# Shaping a helical minibinder against a GFA family protein

The target, a GFA family protein from Pseudomonadota: MAAIEKWKGRCACGAVHYESTEKPSLSFHCQCRQCQRATGNGHASLFVVSKNSTTVIGEMAFYDQKADSGNTVSRGFCPNCGSPMINRATAYPDHLVVNTATLDDPSIFGPSNVLFTESSQPWDHIDLKLK

The starting binder, 82 residues long: GNKHYSEAEMEVILEQMADIVVAILNMMEPGVTDAQMERAAAQMFPQLMEHRGLDGASEEDRRRYRRRLIELVLEKWRELRQ

Co-folded model of the target and the binder:
């Protein structure tokens, strides 16, 4: 059966990797300023998977940021090479938000949405995959 | 998919979708306006439906569910900001 796609990836050095057995519930690009700063790019490219369907191997480090509400947003990265990888939040505890650039085969990424386009940089052009 | 749910079940599903939208957008851009939330919810709606096997829903049902999702998202977003 071809129902399960290969949603697995790694950091640049290979010390941390992951595998998800379910296809993502969401995928998108985001051009907001926070995504620009967090990735060092003009946008983030992200997909969302269930935590219960995803195995992380190796030791990922997290930078935690507490909101006034008491919720925490955590940005995960490889402590050996610095690759940003997986994000999580206490407000959304059953899911992981993954940077697509970490995929072993990034060509399986094909989102139809770009969020926060009003914050786009003039040097960053995104061509959406046409159906 | 073309799954069928009761109206009560659909309300629960739409509530779960709204929680997802709010959580993701709050994680990415904490200062999201109501207009930005509405636009993002509408953009995410087709994928949320497809993930639940609802991509075969009628056009009338899609319009009803999309409108309800946006209502729920704005309600939850306003509560979060209080």
């Amino acid at each position: 059966m071809a129902a399960i796609e290969k949603w697995k990836g790694r950091c640049a050095c290979g010390a941390v990797h992951y595998e998800s057995t379910e296809k993502p519930s969401l995928s998108f690009h985001c051009q907001c300023r926070q995504c620009q700063r967090a990735t060092g790019n003009g946008h983030a490219s992200l997909f969302v998977v269930s935590k219960n369907s995803t195995t992380v191997i190796g030791e990922m480090a997290f930078y935690d940021q507490k909101a006034d509400s008491g919720n925490t947003v955590s940005r995960g990265f490889c402590p050996n090479c610095g690759s940003p990888m997986i994000n999580r939040a206490t407000a959304y505890p059953d899911h992981l938000v993954v940077n697509t650039a970490t995929l072993d085969d990034p060509s399986i990424f094909g989102p139809s949405n770009v969020l926060f386009t009003e914050s786009s940089q003039p040097w960053d052009h995104i061509d959406l995959k046409l159906k | 998919g073309n799954k069928h749910y009761s109206e009560a079940e659909m309300e629960v599903i739409l509530e779960q979708m709204a929680d997802i939208v709010v959580a993701i957008l709050n994680m990415m851009e904490p200062g999201v306006t109501d207009a930005q939330m509405e636009r993002a919810a509408a953009q995410m709606f087709p994928q949320l439906m497809e993930h639940r096997g609802l991509d075969g829903a009628s056009e009338e049902d899609r319009r009803r569910y999309r409108r309800r999702l946006i209502e729920l998202v704005l309600e939850k977003w306003r509560e979060l900001r209080q």

The site is largely made of strands and the loops around them. Binder helix 1 lies against target F28, L46, V73, Y92 and V97, and ends beside Q34 and C35. The loop that follows meets target F116, while helix 2 runs along target S25 to S27 and N113 to E118.

All structures and outcomes here reflect how a prediction model sees the interface, and none was measured in a lab. Each round makes substitutions in the reference, the best binder so far.

## Round 1: M27W and V32F

Binder M27, in helix 1, touches target V73, R88, A89 and V97, and its backbone hydrogen-bonds to Q34. V32, in the binder's loop, rests on target F116.

The pair is predicted to be neutral. W27 shifts toward target L46, R75 and N87, exchanging the Q34 bond for one to the S74 backbone, while F32 stays on F116. Gains and losses may cancel.

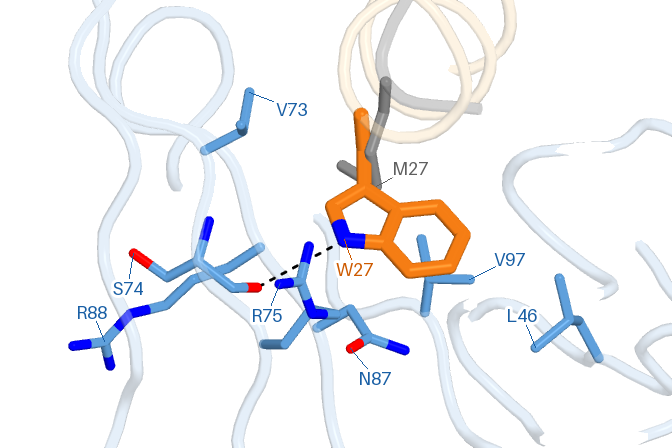
M27W near target L46, S74, R75 and N87, with the old side chain gray, the new one orange and target residues blue. Throughout, dashed lines are the polar contacts of just the one model drawn; the description keeps to bonds found in a majority of the models.

## Round 2: L25F, R39A and Q47M

Binder L25, in helix 1, leans on target F116. In helix 2, R39 forms a salt bridge with target E118, and Q47 touches target L26 while hydrogen-bonding to the S27 backbone.

The modelled interaction gets much weaker. The binder cannot be placed reliably, so there are no new contacts to interpret, though removing polar anchors is a plausible cause.

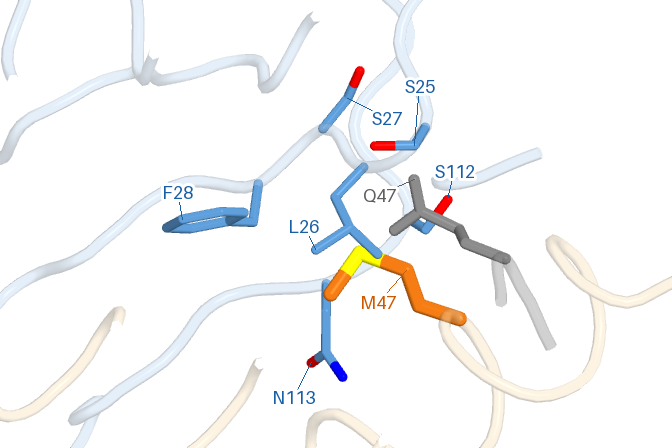
Q47M beside target L26, S27 and S112.

## Round 3: V32Y and H51L

Binder V32 contacts target F116, and H51, in helix 2, contacts target S25.

This variant is expected to be a weaker binder. Both new residues keep those partners, but binder M28 loses target L46 and binder E29 loses F116. The end of helix 1 may be disturbed, though either substitution could be responsible.

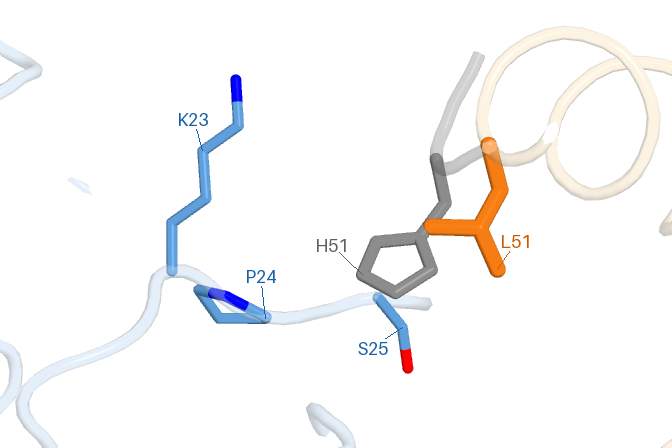
H51L next to target K23, P24 and S25.

## Round 4: M28W, Q43L and H51K

Binder M28 nestles among target F28, C30, C35 and L46, with a backbone bond to Q34. Q43, in helix 2, hydrogen-bonds to target N113 and the V114 backbone and touches L115. H51 meets target S25.

The combination is predicted to be deleterious. W28 reaches only Q34 and C35, and L43 gives up V114 and L115, although K51 adds a bond to the target K23 backbone. Tryptophan may be too bulky for the space that flexible methionine fills.

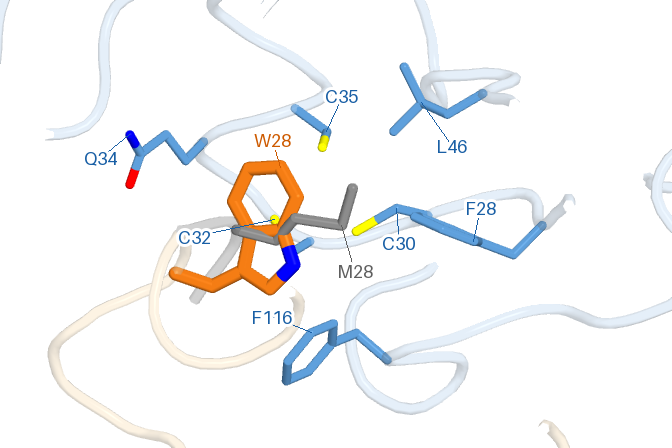
M28W with target F28, C30, Q34, C35 and L46.

## Round 5: R39Y, Q43H and Q47H

These substitutions replace the helix 2 residues that bond to target E118, N113, V114 and S27.

A much weaker binder is expected. Y39 and H43 only graze the target, and H47 bonds to target S112 instead of the S27 backbone. The rings are polar, but probably lack the reach or geometry to rebuild the original bonds.

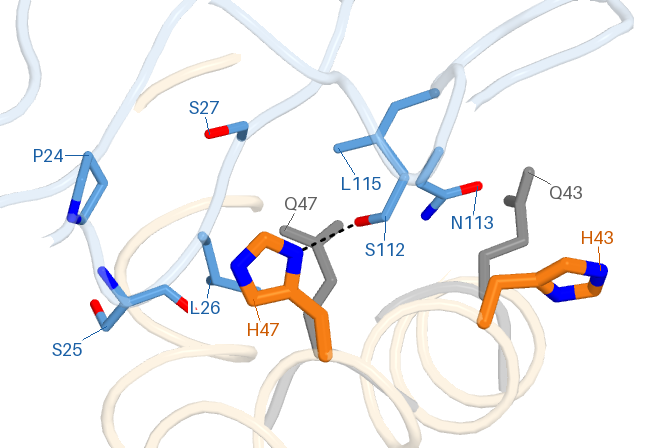
Q47H and Q43H facing target L26, S27, S112 and N113.

## Round 6: Q47L

Binder Q47, which touches target L26 and bonds to the S27 backbone, now changes alone.

The substitution is predicted to be strongly deleterious. Leucine still contacts L26 but has no side-chain group for hydrogen bonding. An exposed strand backbone benefits from a polar partner, so losing glutamine's amide is the likely cost.

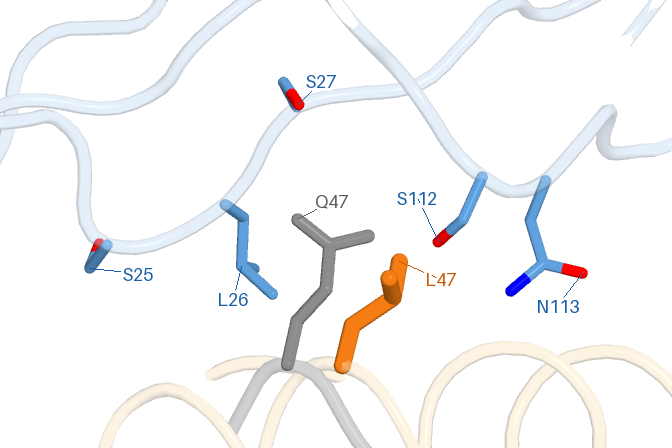
Q47L alongside target L26 and S27.

## Round 7: A23I, M27E and M44D

Binder A23 touches target Y92, M27 sits against V73, R88, A89 and V97, and M44, in helix 2, covers target L26 and F28.

The modelled interaction weakens. I23 adds target H95 and D44 bonds to N113, but E27 loses R88, A89 and V97, and D44 loses F28. Placing carboxylates against a mostly nonpolar surface probably costs more than the new contacts repay.

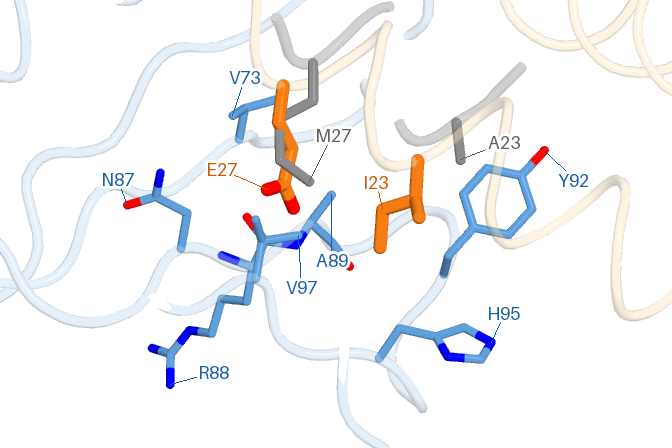
M27E and A23I among target V73, N87, Y92, H95 and V97.

## Round 8: A23Y and M27W

Binder A23, next to target Y92, and M27, over target A89 and V97, both become large aromatics.

The pair is predicted to be deleterious. Y23 spreads over target A89, Y92, H95 and V97, while W27 is left with V73 and N87 and no Q34 bond. W27 was tolerated in round 1, so the tyrosine, or crowding between the rings, may be the problem.

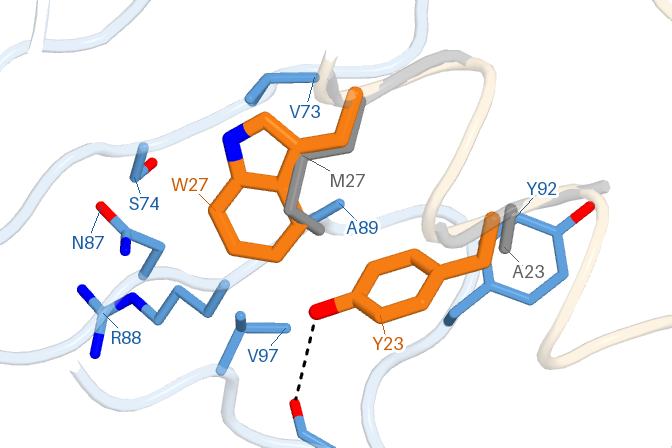
M27W and A23Y around target V73, N87, A89, Y92 and H95.

## Round 9: I20P and Q47M

Binder I20, in helix 1, touches target Y92, and Q47 bonds to the target S27 backbone.

The result is expected to be a weaker binder. P20 keeps Y92, and M47 touches target L26 and S27 without the hydrogen bond. That echoes round 6, although proline may also strain the helix.

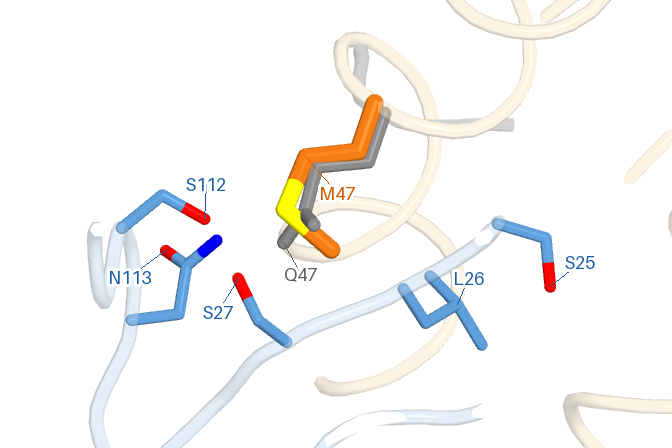
Q47M against target L26 and S27.

## Round 10: I20W, I24V and M27I

Along binder helix 1, I20 contacts target Y92, I24 contacts F28 and Y92, and M27 reaches from V73 to V97.

Together, these are predicted to be neutral. W20 finds target S25, V48 to S50 and H95, V24 holds F28 and adds V48, and I27 keeps A89 and V97 but drops V73 and the Q34 bond. This face seems to accept some hydrophobic reshuffling.

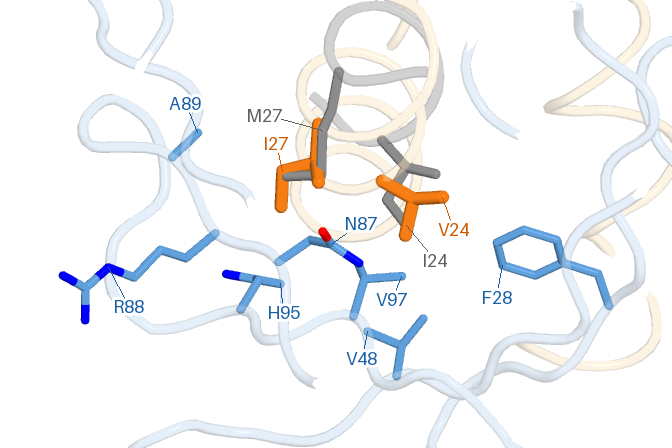
M27I and I24V with target F28, V48, A89 and V97.

## Round 11: E29M

E29, in the binder's loop, lies against target C32 and F116.

The modelled interaction is essentially unchanged. Methionine keeps the same partners, suggesting that the charge matters little here.

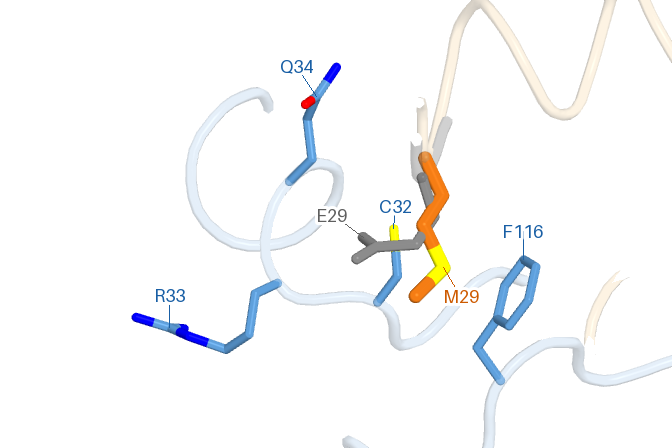
E29M near target C32 and F116.

## Round 12: I20S and E50F

Binder I20 rests on target Y92, while E50, in helix 2, only brushes target K23.

The pair is predicted to be neutral. S20 hydrogen-bonds to Y92, perhaps making up for its smaller size, and F50 remains at the fringe.

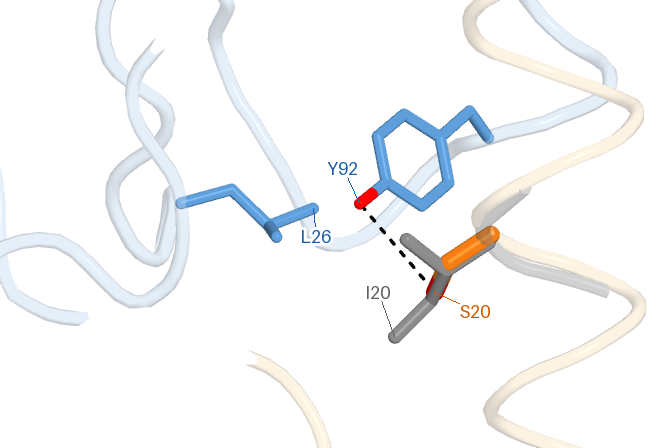
I20S beside target L26 and Y92.

## Round 13: I24F and Q47Y

Binder I24 touches target F28 and Y92, and Q47 meets target L26 and the S27 backbone.

The modelled interaction gets far weaker. F24 moves to target L46, V48, V97 and L115, while Y47 retains only L26. The missing S27 bond is again a likely contributor, though the bulk of F24 may add to it.

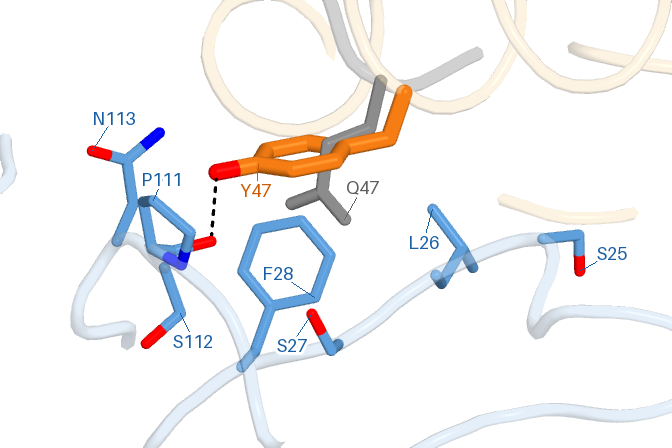
Q47Y by target L26, S27 and S112.

## Round 14: H51F and R81Q

Binder H51 touches target S25. R81, in helix 3, has no lasting contact with the target.

The pair is predicted to be beneficial and becomes the reference. F51 covers target P24 as well as S25, and binder D19 and V22 meet target Y92 as I20 moves to H95. Aromatic rings sit well against proline, a contact that neither L51 nor K51 made. Q81 stays off the interface, but its contribution cannot be separated.

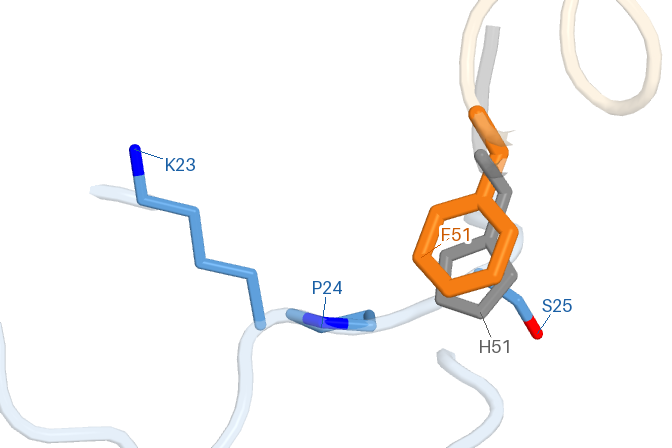
H51F with target K23, P24 and S25.

## Round 15: N26L

Binder N26, in helix 1, only skims target V73 and A89.

This variant is expected to be a stronger binder, and it is carried forward. The new leucine settles against target V73 and Y92, probably because a nonpolar side chain suits these neighbors better than an amide does.

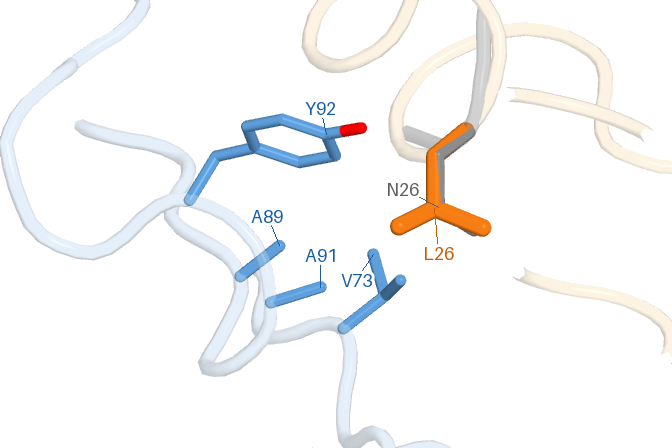
N26L among target V73, A89 and Y92.

## Round 16: I20F, M28I and R39G

In the current reference, binder I20 touches target H95, M28 contacts C35, L46 and N87 with its backbone bonded to Q34, and R39 pairs with E118.

The set is predicted to be strongly deleterious. F20 gains neighbors, but I28 exchanges its partners for target F28 and C30, and G39 loses the salt bridge. Either loss could matter, and glycine may also loosen helix 2.

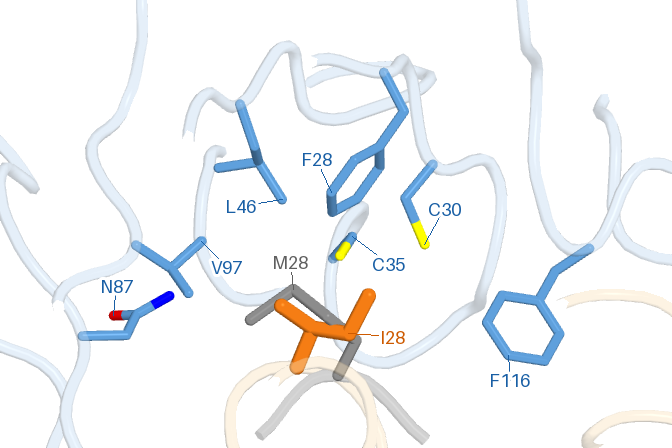
M28I surrounded by target F28, C30, C35, L46 and N87.

## Round 17: R52Y

Binder R52, in helix 2, makes no consistent contact with the target.

The substitution is predicted to be neutral. Tyrosine finds no partner either, which likely explains the lack of effect.

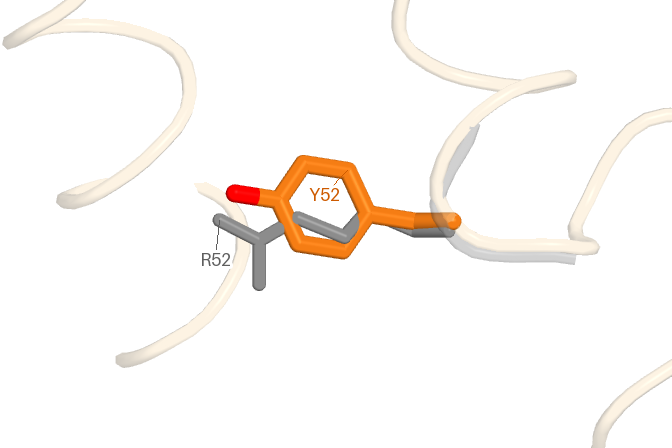
R52Y, with no target residue close enough to draw.

## Round 18: V22A, I24V and V32A

Binder V22 touches target Y92, I24 touches target F28 and V48, and V32 rests on target F116.

The modelled interaction gets stronger, and this trio joins the reference. The smaller residues keep Y92, F28 and F116, while binder I20 gains target L26, A23 gains H95 and M28 gains V97. Trimming may let helix 1 sit more snugly, though no single substitution can take the credit.

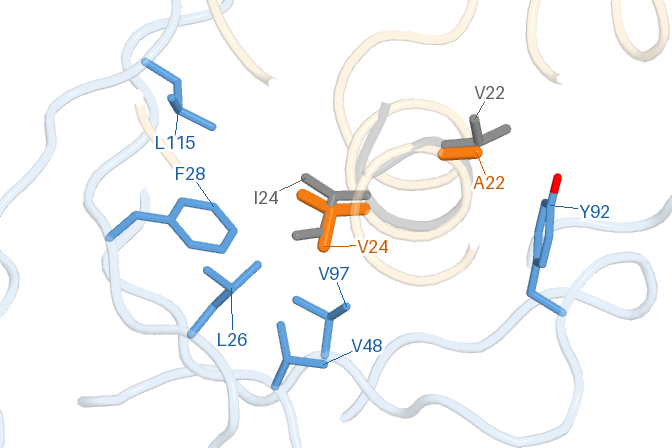
I24V and V22A near target F28, V48 and Y92.

## Round 19: I20S and A40V

Binder I20 now contacts target L26 and H95, while A40, in helix 2, grazes target L115.

The pair is predicted to be neutral, so the reference stands. S20 hydrogen-bonds to H95 and V40 meets L115 and F116, but binder M28 loses target V97. These shifts may offset one another.

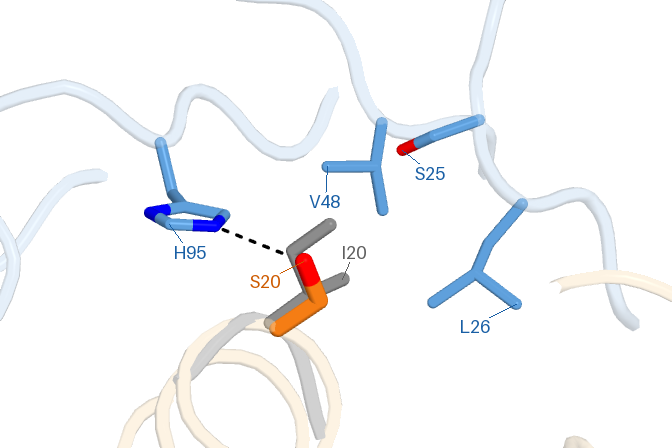
I20S next to target L26 and H95.

## The final design

The best binder is the one from round 18, carrying V22A, I24V, N26L, V32A, H51F and R81Q. Its interface is modelled with confidence, and it is expected to be a much stronger binder than the start.

Its sequence: GNKHYSEAEMEVILEQMADIVAAVLLMMEPGATDAQMERAAAQMFPQLMEFRGLDGASEEDRRRYRRRLIELVLEKWRELQQ

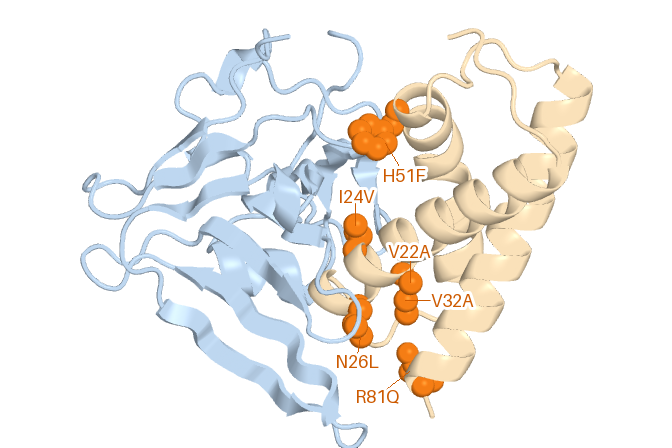
The final complex, with the target pale blue, the binder pale orange and side chains that differ from the start as orange spheres.

## What this target wants

Along helix 1, the predictions favor nonpolar side chains of moderate size: leucine at binder position 26 against target V73 and Y92, and flexible methionines at 27 and 28 over V97, L46 and C35, with backbone bonds to Q34. Small residues at binder positions 22, 24 and 32 do well together, while 20 and 29 are tolerant.

Along helix 2, they favor glutamine at 47 to bond with the target S27 backbone, and every variant replacing it is predicted to be weaker. With less direct evidence, they favor Q43 against target N113 to L115, M44 on target L26 and F51 over target P24. Binder R39 is prudent to keep, although it never changes alone and its salt bridge is not among the final contacts.

The predictions argue against removing those polar anchors, putting acidic residues at 27 and 44 together, or crowding helix 1 with large rings, as with W28 or the Y23 and W27 pair.